Interviewer: What is the target?

Designer: A CBS domain-containing protein, possibly just one domain of it. The site combines hydrophobic and charged helical residues with an acidic tail.

Interviewer: The target sequence is: MKVKEIMKQPFVTEKDLSLQEVAKIMSTKDIGSLIFTKNDEIKGIVTDSDLIKHFGSKAKMSQIMAKNVITIAPDENLDGALKLMKKKEIKRLPIIQDGKLVGIITMTDIMANAEELEEDFLLDN

The starting minibinder is: SREERLRERIRELEKELDRAIKESLDEEVFLEYVDVRIKYAKIRKKENWSEEDLEQAEEVAEEYEDLIARARR

This is the structural model for those sequences.
């Protein structure tokens, strides 16, 4: 199974929102991350964990977001996505096609499709 | 044969674990499950299991049973 078959719509902003505004969006849309983009290019990601870490801060998301975002292509297998999440100790992967953000996949999405994992693709070779 | 029984038992346990993980969404159990699947994959792809392979496959089955119990707790 390929990442594109179960990926979800990414939630993005091009505005440098306050952390309070980010929290409100995450709550309203029931999401755990918000991606900062410019010209369809990903510039950073803020997670619910980041908001907890910076509780009460008056910073803008650009001041605290992770800027070196690890991504994956839509044609990658779920096994490849899981291997990357484990190796980098991350739970979310934005999906990039031709330089553009086209989706997001999470650890929870993979867990919901655990039967689609191929054991042989997780081996180090 | 003992190998055939273990392969079938492990296949059934993996199906049960997949269901248990989808129901619980227990991330810790899931990550341990993945590690055990990797261990088993090294054995599973062999054409003929040695005595050591049989013992490791039994360990895999026991680890899967423990994970199922943890996911359903």

How do they meet?

Designer: The binder's Ile21, Leu25 and Phe30 cover the target's Met111, while its Glu27 and Asp35 pair with the target's Lys91 and Lys86. All structures and outcomes here are computed, not measured.

Interviewer: Is the binder predicted to bind better with Leu25→Tyr/Val34→Leu/Arg37→Lys?

Designer: No, worse, and no reliable pose emerges. Arg37 originally hydrogen-bonds to the target's backbone at Ala114 and Leu117. Lysine may not reproduce that, but any of the replacements could be responsible.

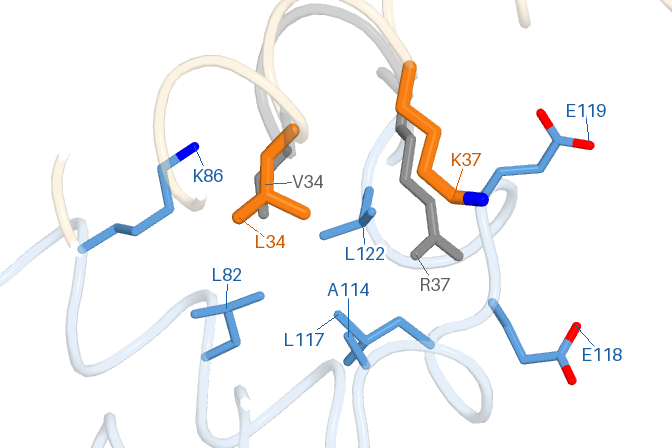
Arg37→Lys/Val34→Leu near target Leu82, Ala114 and Leu117, with old side chains gray, new ones orange and target residues blue. Here and below, any dashes link polar atoms that lie close in one sampled model; a bond that most other predictions lack is treated as absent in the text.

Interviewer: Is the Leu17→Phe/Tyr33→Gln/Ile38→Glu mutant expected to bind worse?

Designer: No, about equally, so it is set aside. Position 38 trades packing on the target's Leu122 for a salt bridge with Lys83, perhaps an even exchange. The other two contribute little contact.

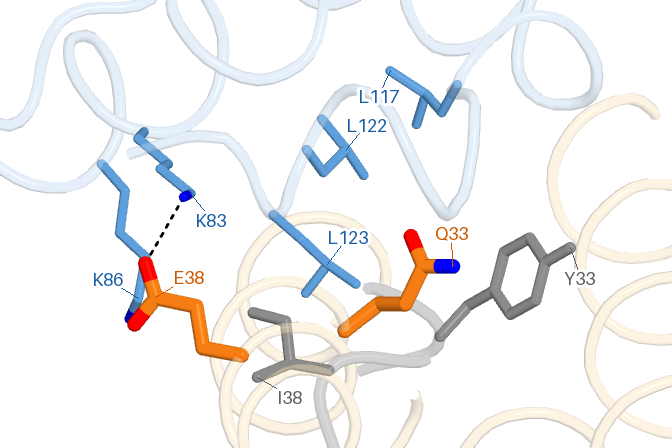
Ile38→Glu/Tyr33→Gln near target Lys83, Leu117 and Leu122.

Interviewer: Would Glu14→Gln/Asp26→Asn/Ile38→Glu be a predicted step backward?

Designer: No, a step forward, making it the current lead. Neutral Gln14 removes a negative charge beside the target's Glu119, plausibly easing repulsion. Asn26 still only grazes Met111, and Glu38 here keeps the Leu122 contact.

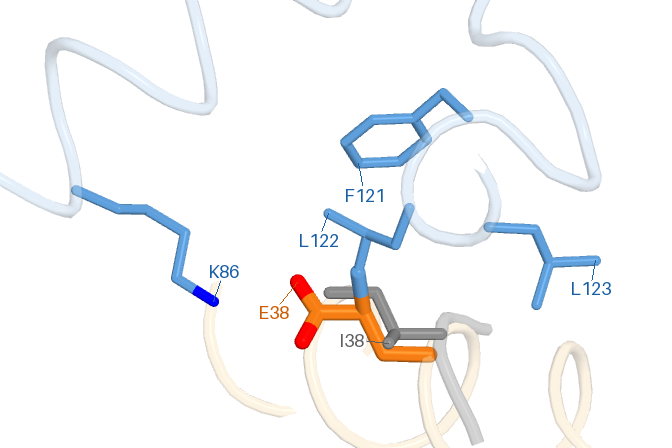
Ile38→Glu near target Phe121 and Leu122.

Interviewer: Does Lys22→Glu/Glu27→Tyr/Lys42→Tyr bind less well than the current lead in the model?

Designer: Yes, far less well, with no dependable pose. It removes the binder's salt bridges from Lys22 to Glu115 and from Glu27 to Lys91, and probably sets acid against acid at position 22.

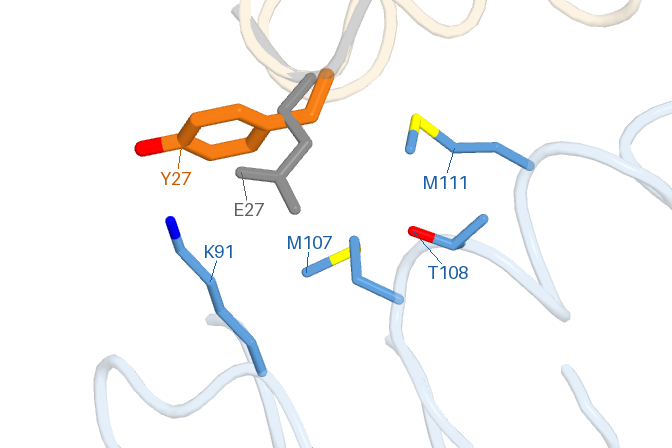
Glu27→Tyr overlaid on the earlier pose, near target Lys91 and Met107.

Interviewer: Does predicted binding improve with Asp18→Asn/Arg37→Thr/Arg44→Lys?

Designer: Yes, and this becomes the current lead. The pose shifts: Asn18 hydrogen-bonds to the target's Glu118, Thr37 gives up a backbone bond to rest on Glu118 and Phe121, and Lys44 swaps salt bridges for packing on Leu122. The new fit may outweigh the lost bonds.

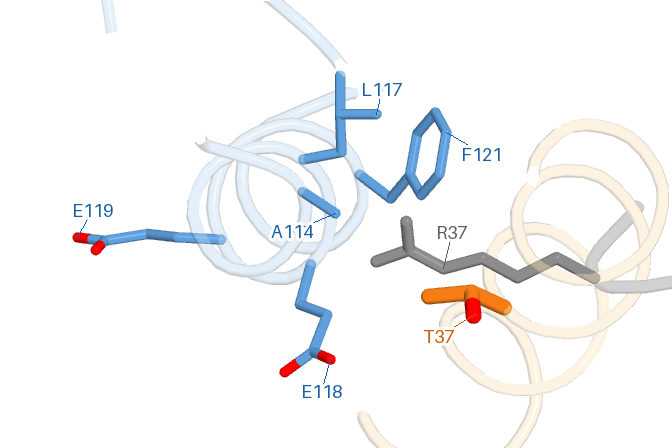
Arg37→Thr near target Leu117, Glu118 and Phe121.

Interviewer: Is Val34→Ile/Ser50→Thr expected to weaken binding?

Designer: Yes, greatly. Ile34 keeps the target's Leu82 but loses Phe121, and the binder's Phe30 and Tyr33 stop packing on Ala114. Extra bulk may disturb this arrangement, though Thr50, away from the target, could also matter.

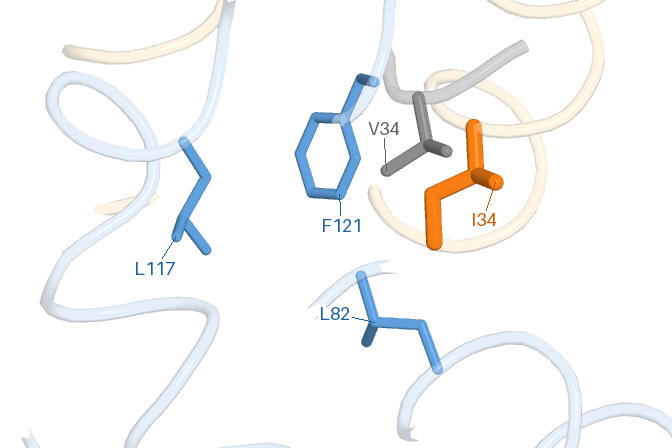
Val34→Ile near target Leu82 and Phe121.

Interviewer: Would Gln14→Ile/Glu27→Asp set the binder back in the predictions?

Designer: No, it is more like standing still, so the current lead stays. Despite a shifted pose, the shorter Asp27 still pairs with the target's Lys91, suggesting that charge matters more than length. Ile14 only brushes Glu118.

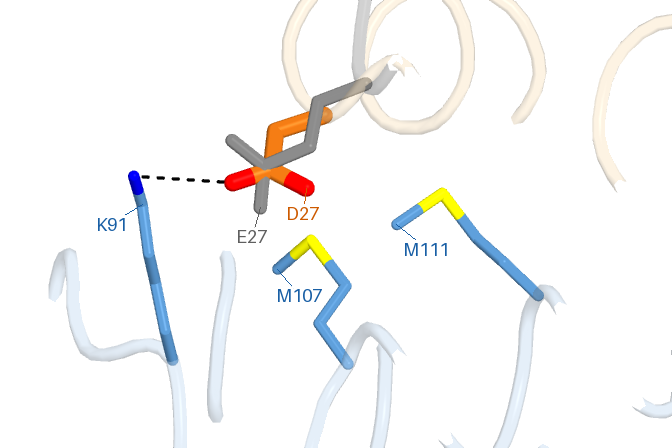
Glu27→Asp near target Lys91 and Met107.

Interviewer: Is Asn18→Gln/Glu27→Tyr modelled to bind less well than the current lead?

Designer: Yes, much less well. Gln18 preserves the bond to the target's Glu118. Tyr27 adds packing and a hydrogen bond to Thr108 but forfeits the Lys91 salt bridge, which the added contacts apparently cannot replace.

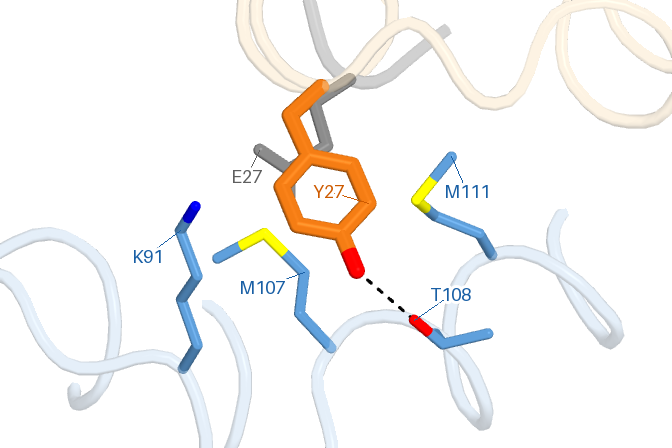
Glu27→Tyr near target Lys91, Thr108 and Met111.

Interviewer: Should we expect better binding with Leu31→Met/Tyr33→Phe/Ala41→Glu?

Designer: No, far worse, and the pose is uncertain. Phe33 lacks the hydroxyl for bonding to the target's Ala114 and Glu118, while Glu41 puts charge where alanine meets Phe121. Either could hurt, as could altering the contact with Lys86 at position 31.

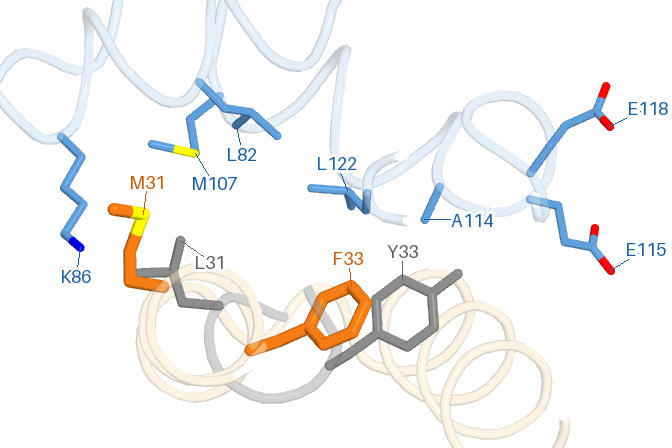
Tyr33→Phe/Leu31→Met near target Lys86, Ala114 and Glu118.

Interviewer: Is Ile21→Leu/Glu27→Arg/Tyr33→Glu predicted to bind worse?

Designer: Yes, far worse, without a trustworthy pose. Arg27 would face the target's Lys91 and Glu33 its Glu118, turning two attractions into likely repulsions. Leu21 also reshapes a side chain that rests on Met111.

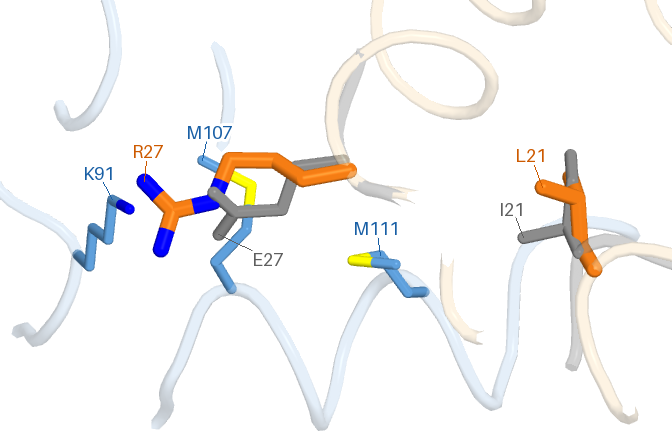
Glu27→Arg/Ile21→Leu overlaid on the earlier pose, near target Lys91 and Met111.

Interviewer: Would Glu27→Trp/Lys45→Arg be a step backward in the model?

Designer: Yes, binding worsens sharply and no clear pose remains. Lys45 hardly reaches the target, so suspicion falls on Trp27, which cannot form the salt bridge to Lys91.

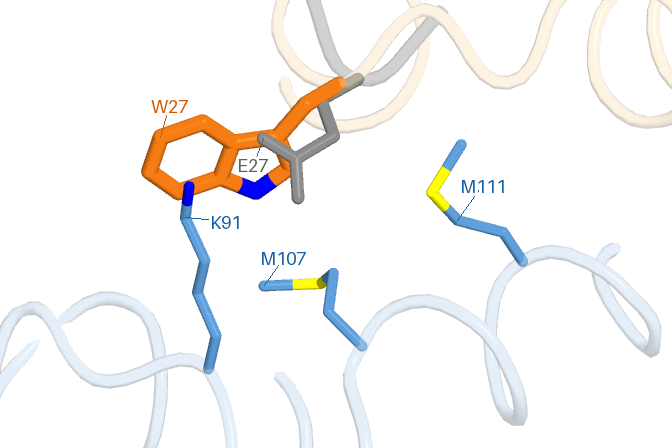
Glu27→Trp near target Lys91 and Met107.

Interviewer: Does Ala41→Glu/Lys44→His fall below the current lead in predicted binding?

Designer: Yes, far below, with placement unresolved. The original residues pack on the target's Phe121 and Leu122. Both mutants containing Glu41 fare badly, hinting that an acid suits this acidic tail poorly, though neither isolates it.

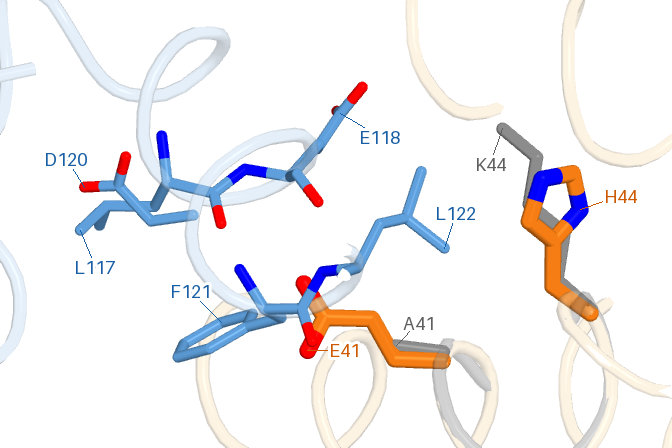
Ala41→Glu/Lys44→His overlaid on the earlier pose, near target Asp120, Phe121 and Leu122.

Interviewer: Is binding computed to be better with Phe30→Trp/Glu38→Gln?

Designer: No, much worse, and the binder finds no convincing pose. Phe30 nestles among the target's Leu82, Met107, Ile110 and Met111, where tryptophan may be too large. Gln38 also changes a contact with Phe121.

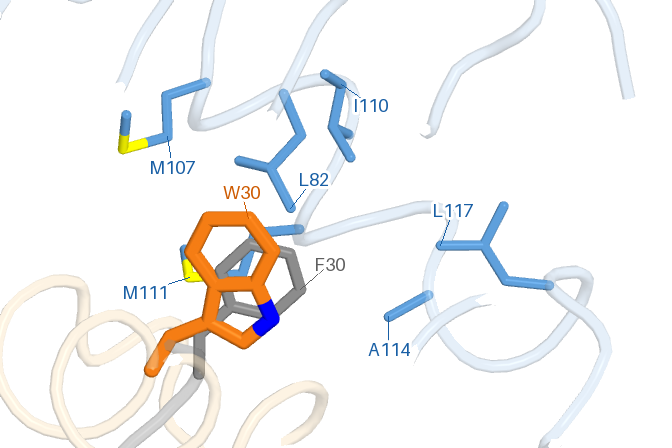
Phe30→Trp near target Leu82, Met107, Ile110 and Met111.

Interviewer: Is the Leu25→Gly/Tyr33→Met/Thr37→Leu mutant expected to bind worse?

Designer: Yes, worse. Leu37 additionally reaches the target's Leu122, but Gly25 has no side chain to cover Met111, and Met33 loses tyrosine's hydrogen bonds. The losses seem to dominate.

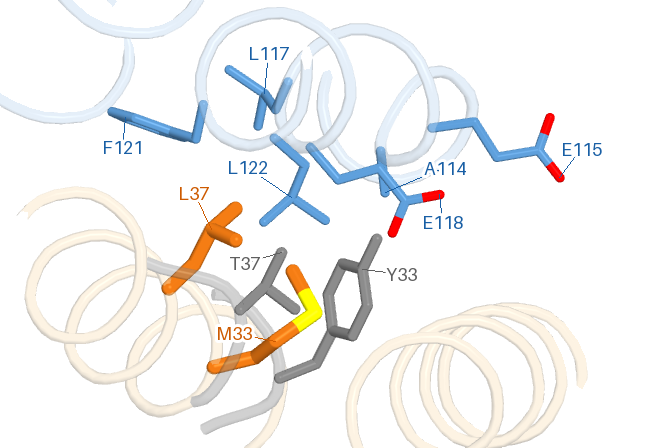
Thr37→Leu/Tyr33→Met near target Ala114, Glu118 and Leu122.

Interviewer: Would Leu17→Phe/Val34→Ile be a predicted setback?

Designer: No, an advance, and it becomes the current lead. The pose shifts, with Ile34 on the target's Leu82 and Lys86, and the binder's Arg19 and Lys22 on Glu115. Ile34 fared badly alongside Thr50, so context seems important. Phe17 makes no lasting target contact, which leaves its role unexplained.

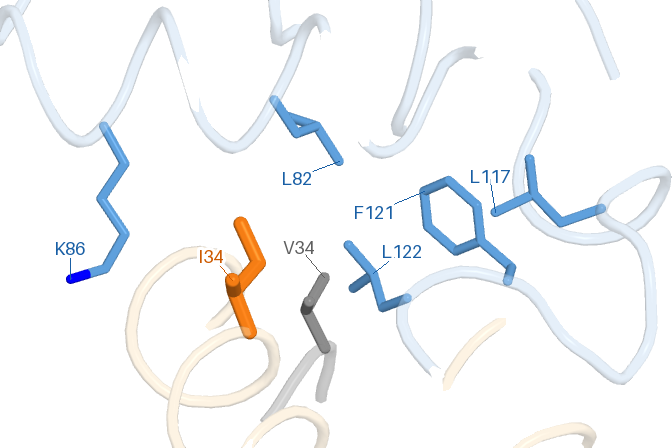
Val34→Ile near target Leu82 and Lys86.

Interviewer: Does Lys15→Asn/Asn18→Lys/Phe30→Tyr bind less well than the current lead in the model?

Designer: Yes, less well. Asn15 stays clear of the target, Lys18 adds Glu115, and Tyr30 keeps phenylalanine's partners. The contacts don't explain the decline, though a hydroxyl in that hydrophobic pocket could be costly.

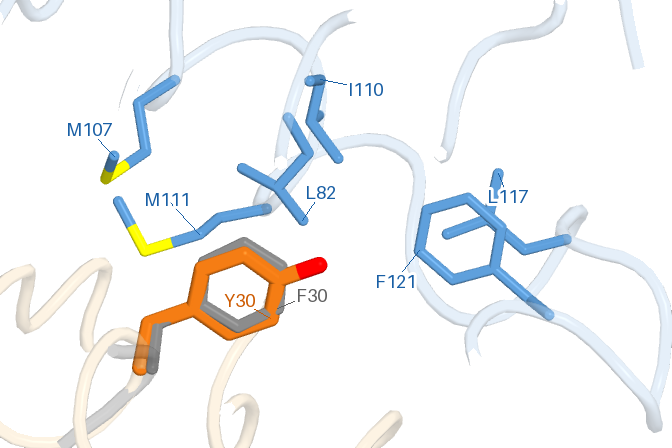
Phe30→Tyr near target Leu82, Met107 and Ile110.

Interviewer: Do the predictions show better binding with Lys22→Arg/Glu38→Arg?

Designer: No, worse. The pose shifts and Arg22 loses the salt bridge to the target's Glu115. Arg38 gains one with Asp79 but sits near positive Lys83, which may offset it.

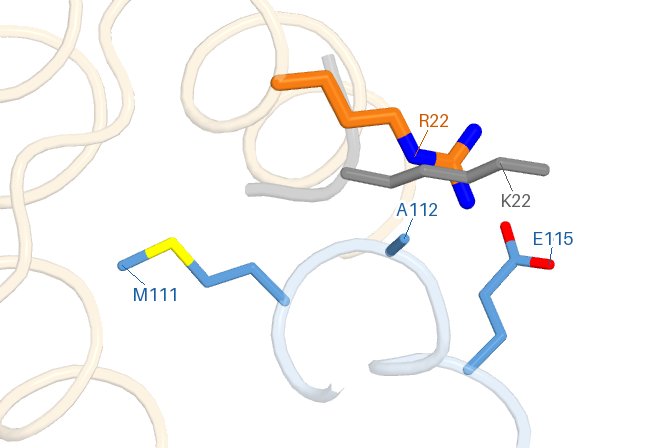
Lys22→Arg near target Ala112 and Glu115.

Interviewer: Is Tyr33→Gln/Lys44→Arg expected to bind worse?

Designer: No, better, so it becomes the current lead. Tyr33 by now only grazes the target's Leu122, whereas Gln33 packs against it. Arg44 keeps Leu123 and pairs with Asp124, as does the binder's Lys45. Positive charge plausibly helps hold the acidic tail.

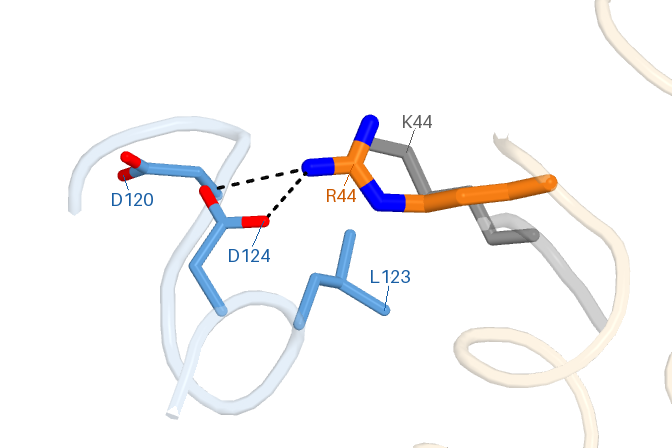
Lys44→Arg near target Leu123 and Asp124.

Interviewer: Would Ile21→Met/Phe30→Leu/Gln33→Asn be a step backward in predicted binding?

Designer: Yes, a large one, with no credible pose. Leu30 may underfill the target's pocket, Asn33 may fall short of Leu122, and Met21 alters the packing on Met111.

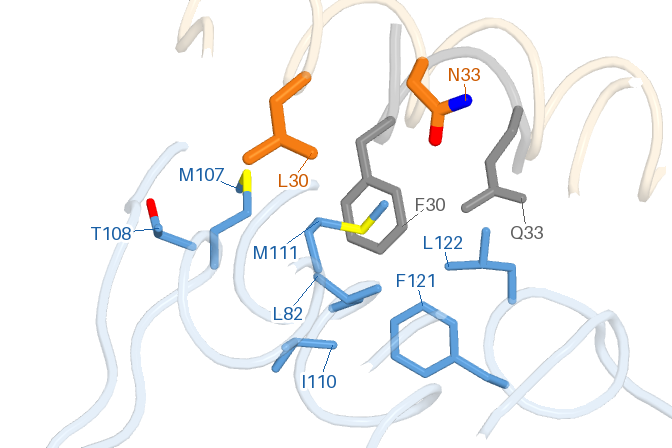
Phe30→Leu/Gln33→Asn near target Leu82, Met111 and Leu122.

Interviewer: Which design comes out best overall?

Designer: The one that adds Tyr33→Gln/Lys44→Arg. It has a confidently modelled interface and is predicted to bind far better than the start. Its sequence is: SREERLRERIRELQKEFNRAIKESLNEEVFLEQIDVTEKYAKIRKKENWSEEDLEQAEEVAEEYEDLIARARR

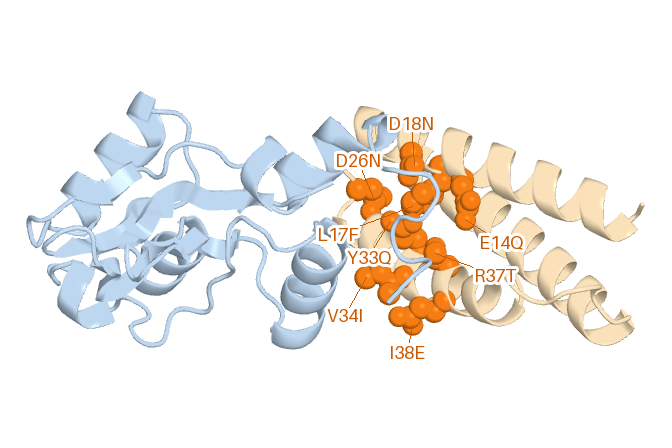
The final complex, with the target pale blue, the binder pale orange and side chains that differ from the start as orange spheres.

Interviewer: What does this target want from a binder?

Designer: The predictions favor a hydrophobic center: the binder's Phe30 in the pocket of Leu82, Met107, Ile110 and Met111, Ile21 and Leu25 on Met111, and Leu31 and Ile34 on Leu82.

Around it they favor complementary charge, with binder acids at 27 and 35 facing Lys91 and Lys86, Arg19 and Lys22 facing Glu115, and Arg44 and Lys45 facing Asp124. Neutral amides suit binder positions 14 and 18, while Gln33, Thr37 and small Ala41 pack on the target's Leu122 or Leu123.

They disfavor losing the acid at binder position 27, replacing Phe30, shrinking Leu25 to glycine, or putting acids at 22 or 41. Because the replacements come in groups, each of these preferences is an inference.